The target was the antitoxin HicB from Actinomyces.

Target sequence: MSTYTVTVTREADAWLAQCDQEPTAHTWAPTLVALRHAIIDAIILAADLPDDAVVDMRLTAGDDLGDDVVRAIELGNRRADLHAAQVALREDTLASVRDLLDAGYSVRDVAGAVGLSPGRVTQIA

Starting minibinder sequence: MGEEEREILEGVEENFKDEREREEALRKVRELFELIRKVGVSEEFYRAIANGLKRTVRRPKRFVRALELYPGAVQYIKFLKARQ

Here is the predicted structure of the unmutated complex.
Amino acid sequence: MSTYTVTVTREADAWLAQCDQEPTAHTWAPTLVALRHAIIDAIILAADLPDDAVVDMRLTAGDDLGDDVVRAIELGNRRADLHAAQVALREDTLASVRDLLDAGYSVRDVAGAVGLSPGRVTQIA
Amino acid sequence: MGEEEREILEGVEENFKDEREREEALRKVRELFELIRKVGVSEEFYRAIANGLKRTVRRPKRFVRALELYPGAVQYIKFLKARQ
Repeated sequence: MSTYTVTVTREADAWLAQCDQEPTAHTWAPTLVALRHAIIDAIILAADLPDDAVVDMRLTAGDDLGDDVVRAIELGNRRADLHAAQVALREDTLASVRDLLDAGYSVRDVAGAVGLSPGRVTQIA
Repeated sequence: MGEEEREILEGVEENFKDEREREEALRKVRELFELIRKVGVSEEFYRAIANGLKRTVRRPKRFVRALELYPGAVQYIKFLKARQ
């Protein structure tokens, strides 16, 4: 689960955000891209985090959003989960390739094991 | 109510050395508190904003960032009230 969850609602031509864990971390923006940036900074300020903190945050659709927007927010969350898993897997893959090569396995055996091309294994080494 | 604003304005006077930056910060503080009074916020939220400004006034860069963000936080409450 993300450390911070942010409920998104719509009012007139404004997008509204409320962080569930920090009651004073709420704001608005004319676009959702701008809203993401603004609410992250609001969380940093409310929680007194370092200026360069990486905020683990997830959008949650409020009750007043249309089904299209709800599905898009949910899709965005699924994409973020996949990306995080991909980053973690990349880190694990790099470590495994290096360990196996250090143990004496051939480039082709390592490539076959982790599902990469031999050329890619050579680049990692 | 006015005490928090006064303390924060005094902090700006003491901690902002550049005259141009100081005058801009003073103006933004007054505008923010005027917005707070116009919109009407809970005592808890008011105190959170005031404490955030007091906490940051000795760090002008972070204080300016708070002055950029807090009007949006107050505007959020205005949007919620308009919904009713």

All structures and binding outcomes described here were computed predictions, not measurements.

The first design changed F to M at position 79, in helix 4 of the binder. The phenylalanine had rested against E11, A14, L16 and W28 on the target's strands. Predicted affinity was lower, so the starting design remained the parent sequence, the best so far and the base for the next change. The variant could not be placed reliably on the target, which left its contacts unknown. A flexible methionine may have covered this patch less well than a rigid ring.

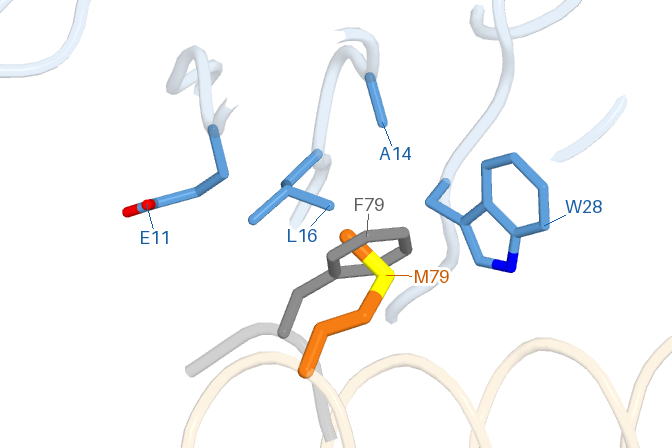
F to M at binder position 79, with the old side chain in gray, the new one in orange, and target residues E11, A14, L16 and W28 in blue. Here and below, any dashes link polar atoms that lie close in one sampled model; the description keeps to bonds found in a majority of the models.

A change from A to R at position 66, also in helix 4, replaced a methyl group that had touched the target's L45. It was predicted to be harmful and was dropped. No dependable model of the complex emerged, but a long, charged side chain was plausibly a poor substitute for a small, nonpolar one beside a leucine.

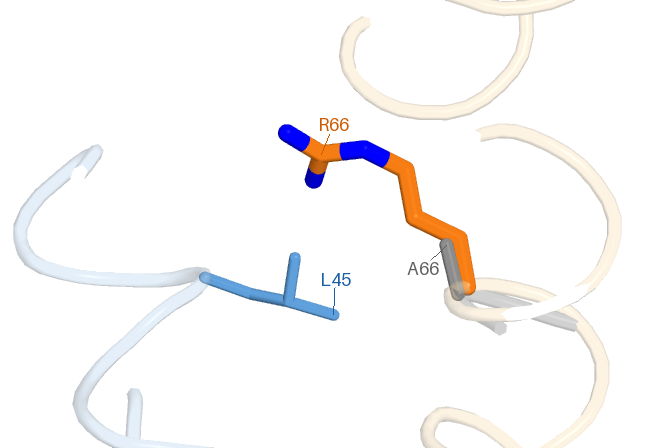
A to R at binder position 66, beside target residue L45.

The binder's Y76, in helix 4, lay across L16, A17, H26 and T27 of the target. With a change from Y to R at position 76, predicted affinity was lower, and the parent sequence stood. Where the arginine would sit was uncertain. It probably could not reproduce the broad contact that a tyrosine offers to a surface made of strands.

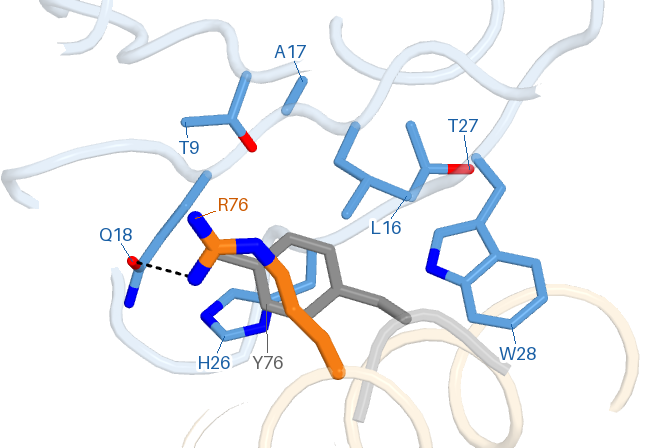
Y to R at binder position 76, with nearby target residues including L16, A17, H26 and T27.

The next design changed Y to F at position 76, keeping the ring that had met those same target residues and removing only its hydroxyl. This too was predicted to be harmful, so tyrosine stayed. The modelled arrangement was too uncertain to explain the loss. Taken together, the two substitutions suggested that the site favored the whole tyrosine, its polar tip as well as its ring.

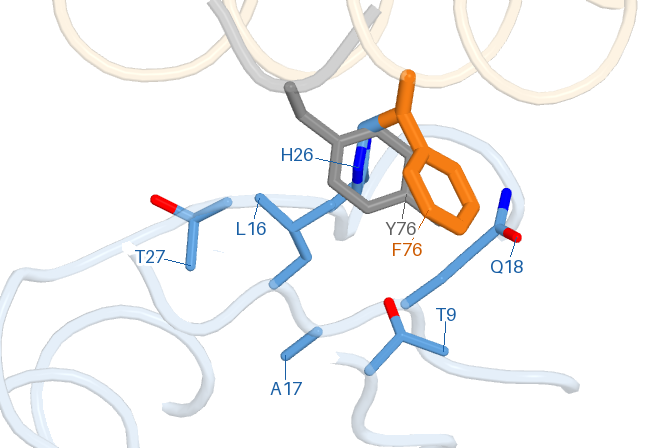
Y to F at binder position 76, near target residues including L16, Q18, H26 and T27.

In helix 3, a change from A to Y at position 48 enlarged a residue that had touched only T24, in a target loop. Predicted affinity was much higher, and this design became the parent sequence. The tyrosine kept the contact with T24 and reached A46 in a target helix, while the binder's Y76 gained a hydrogen bond to the target's Q18. The larger side chain may have filled space that alanine left open and helped seat the binder as a whole.

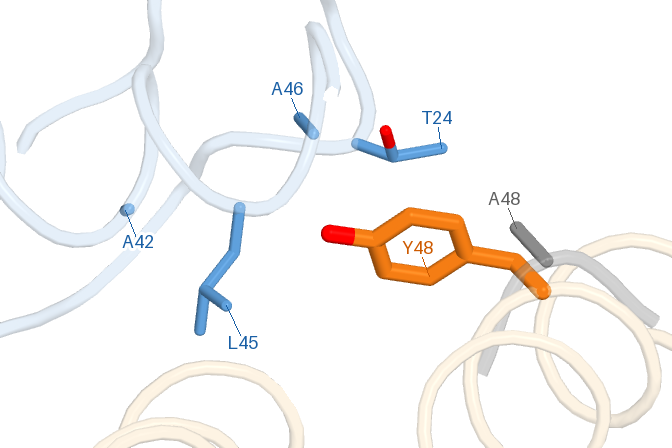
A to Y at binder position 48, with target residues T24, A42, L45 and A46.

On this new background came I to Y at position 77, where the isoleucine of helix 4 had leaned on the target's H26. The change was predicted to be very harmful and was not kept. There was no trustworthy placement from which to read new contacts. One possibility was that the space beside H26 could hold an isoleucine but not a longer, rigid aromatic group.

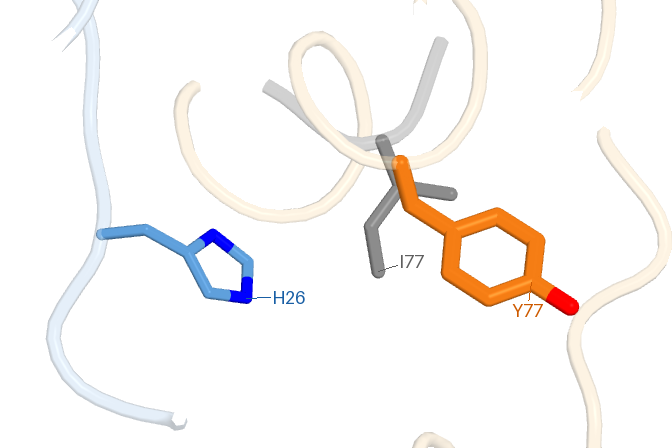
I to Y at binder position 77, beside target residue H26.

Another design changed F to I at position 79, replacing the ring that lay against the target's E11, A14, L16 and W28. It was predicted to be harmless, with no clear gain, and the parent sequence kept phenylalanine. Isoleucine still touched E11, L16 and W28 but not A14, and the binder's Y76 lost its hydrogen bond and packing with the target's Q18. A branched hydrophobic side chain apparently served about as well as a ring, and the Q18 contacts did not seem essential.

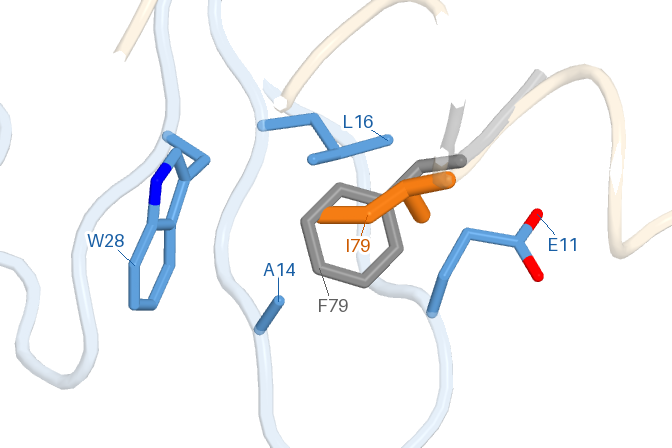
F to I at binder position 79, among target residues E11, A14, L16 and W28.

The change from F to M at position 79 was then repeated at the same strand patch, now with Y48 in the binder. Once more predicted affinity was lower, and the change was set aside. This time the methionine could be located, touching the target's A14, L16 and W28 but not E11. Since isoleucine had been tolerated, the likely difficulty was methionine's shape or flexibility: an unbranched chain gives up more freedom when it settles into an interface.

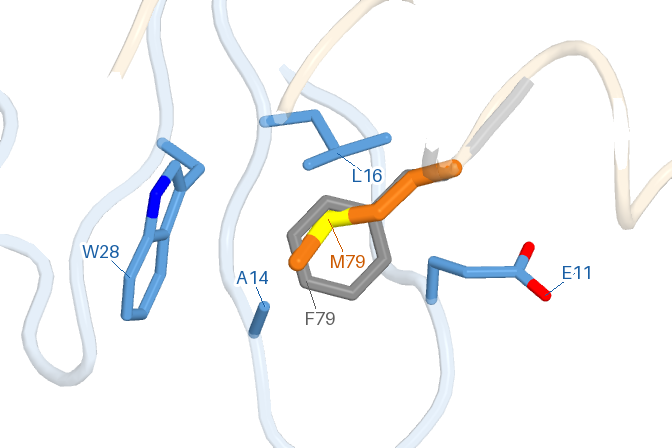
F to M at binder position 79, facing target residues E11, A14, L16 and W28.

The binder's A73, in helix 4, had used its backbone to form a hydrogen bond with the target's H26. A change from A to S at position 73 was predicted to be helpful, and it joined Y48 in the parent sequence. Serine preserved that bond and added one from its hydroxyl to the backbone of H26, although the binder's Y76 stopped packing against the target's Q18. The benefit probably came from satisfying a polar group on the target's strand with very little added bulk.

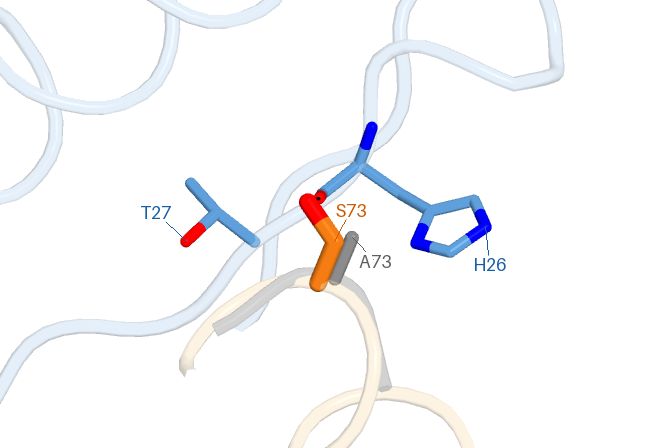
A to S at binder position 73, with target residues H26 and T27.

Next was A to Y at position 66, the helix 4 alanine that sat against the target's L45. Predicted affinity was much lower, so alanine was retained. The tyrosine still touched L45, but the binder's R62 lost both its own contact with L45 and its hydrogen bond to the backbone of the target's I44. The ring may have crowded R62, one helical turn away. Along with the earlier arginine substitution, this pointed to a need for a small residue at position 66.

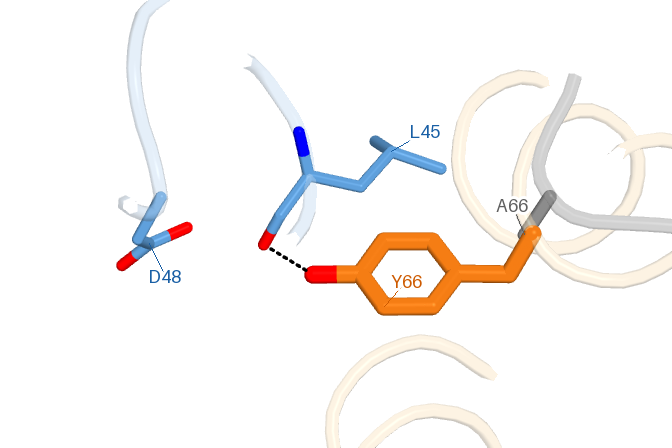
A to Y at binder position 66, near target residues L45 and D48.

A change from R to E at position 62 reversed a charge in helix 4. The arginine had formed salt bridges with the target's D48 and D51, donated hydrogen bonds to the backbone of I44 and L49, and rested on L45. The reversal was predicted to be very harmful and was discarded. Glutamate made none of those bonds and instead lay against the negatively charged D51. Repulsion probably compounded the loss, and a new contact between the binder's R83 and the target's E11 did not make up for it.

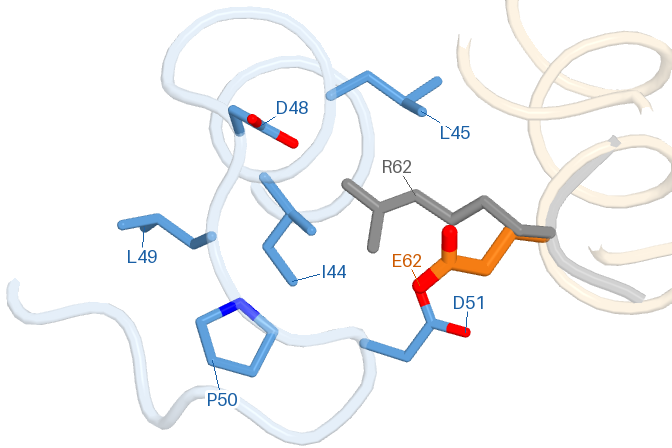
R to E at binder position 62, with target residues I44, L45, D48, L49, P50 and D51.

The binder's L69, in helix 4, fitted against D41, A42 and L45 on a target helix. After a change from L to F at position 69, predicted affinity was far lower, and the parent sequence was left as it was. The complex could not be modelled with any certainty. Both residues are hydrophobic, so the greater size and flat shape of the ring were the likelier causes.

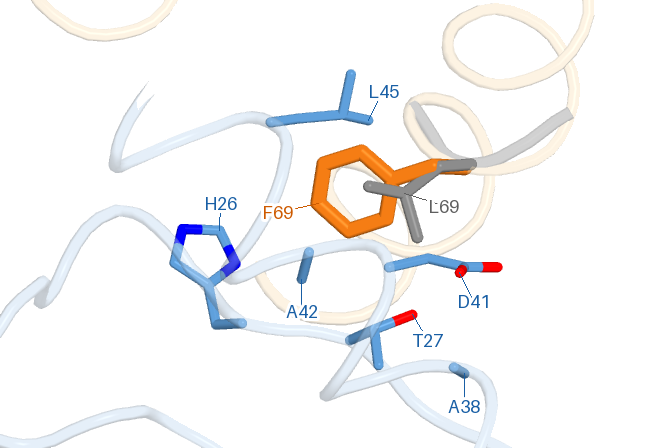
L to F at binder position 69, with surrounding target residues including D41, A42 and L45.

One residue along, Y to E at position 70 replaced a ring that had also contacted the target's L45. This was predicted to be strongly harmful and went no further. With no reliable structure, the reason could only be inferred. Glutamate would remove nonpolar cover from L45 and bring negative charge toward a region already carrying the target's D41, D48 and D51.

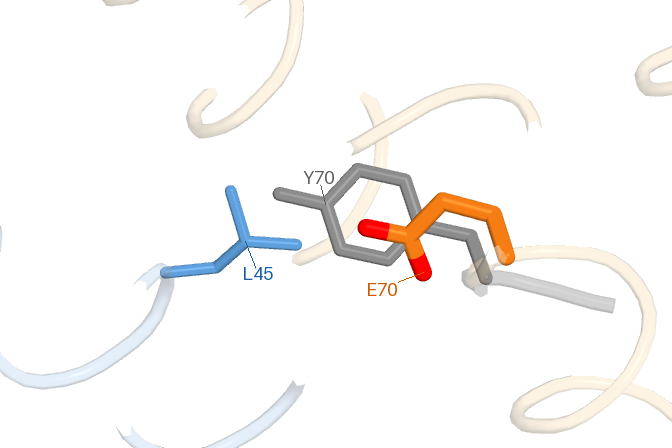
Y to E at binder position 70, beside target residue L45.

A change from L to V at position 69 shortened the side chain that met the target's D41, A42 and L45. Predicted affinity was higher, and valine entered the parent sequence alongside Y48 and S73. It touched the same target residues as leucine. Elsewhere, the binder's R65 gained a contact with L45 and its S73 a further hydrogen bond to the target's H26, while its R83 lost a hydrogen bond to the target's T9. The smaller residue may have let helix 4 settle more snugly.

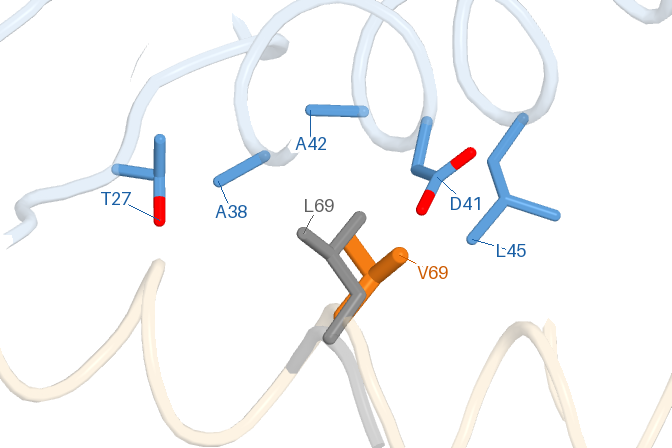
L to V at binder position 69, with target residues T27, A38, D41, A42 and L45.

The following design changed R to K at position 62, keeping the positive charge of a residue that had engaged the target's I44, L45, D48, L49 and D51. Predicted affinity was about the same, and arginine stayed in the parent sequence. Lysine held only the salt bridge to D51 and the hydrogen bond to the L49 backbone. However, the binder's R59 now paired with D48, and its Y48 formed a hydrogen bond to the target's T24. These gains may have offset the losses, suggesting that charge mattered more here than arginine's exact shape.

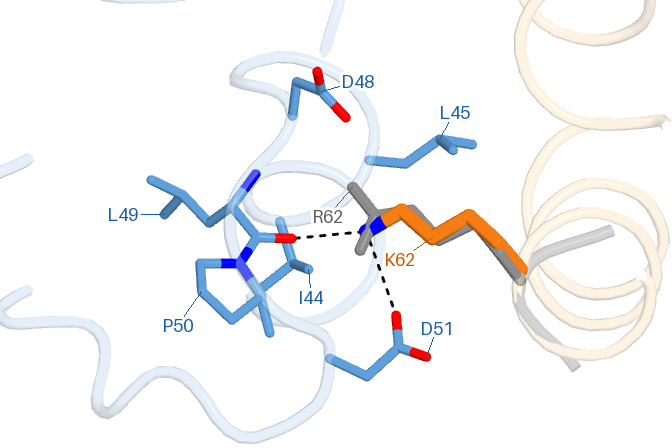
R to K at binder position 62, with target residues I44, L45, D48, L49, P50 and D51.

A change from V to Y at position 69 put a ring where valine had contacted the target's D41, A42 and L45. It was predicted to be very harmful, and valine was kept. Tyrosine still touched A42 and L45 and formed a hydrogen bond to the backbone of the target's T24, but it no longer met D41. The binder's F45 also lost contact with T24, as did its R65 with L45. As with phenylalanine here, bulk probably disturbed the surrounding fit, at a cost the new hydrogen bond could not repay.

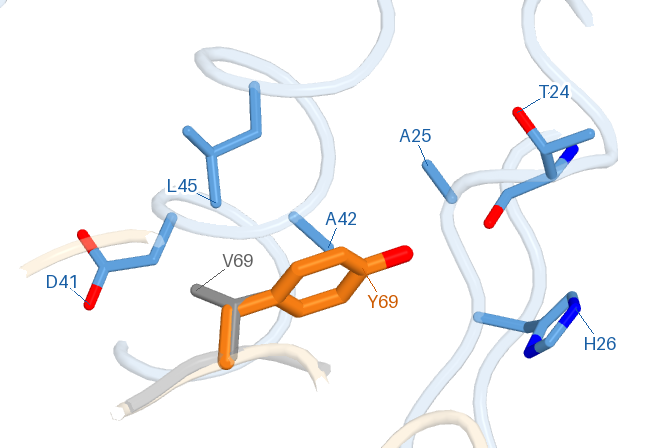
V to Y at binder position 69, with target residues T24, A25, H26, D41, A42 and L45.

The best design overall combined A to Y at position 48, L to V at position 69 and A to S at position 73. Its predicted affinity was much higher than that of the starting design, and its interface was modelled with confidence.

Final sequence: MGEEEREILEGVEENFKDEREREEALRKVRELFELIRKVGVSEEFYRYIANGLKRTVRRPKRFVRALEVYPGSVQYIKFLKARQ

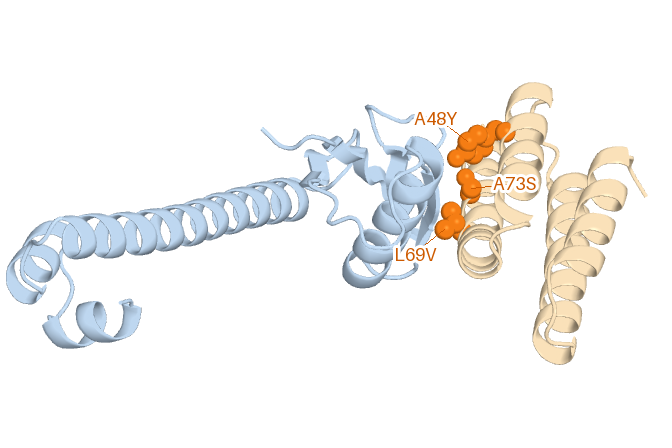
The whole final complex, with the target in pale blue, the binder in pale orange, and the side chains that differ from the start as orange spheres.

The predictions favored a binder that laid helix 4 across the target's strands and neighboring helix, supported from helix 3 by F45 and a tyrosine at position 48 near the target's T24. Facing the strands, they favored a small hydrogen-bonding serine at position 73, tyrosine at 76, isoleucine at 77, and phenylalanine or isoleucine at 79. Around the target's L45, they favored alanine at position 66, a compact hydrophobic valine at 69 and tyrosine at 70. The acidic loop holding the target's D48 and D51 was best matched by a positive residue, arginine or lysine, at position 62. The choices to avoid, judged by predicted affinity, were large side chains at 66, aromatic rings at 69 or 77, negative charge at 62 or 70, methionine at 79, and arginine or phenylalanine at 76.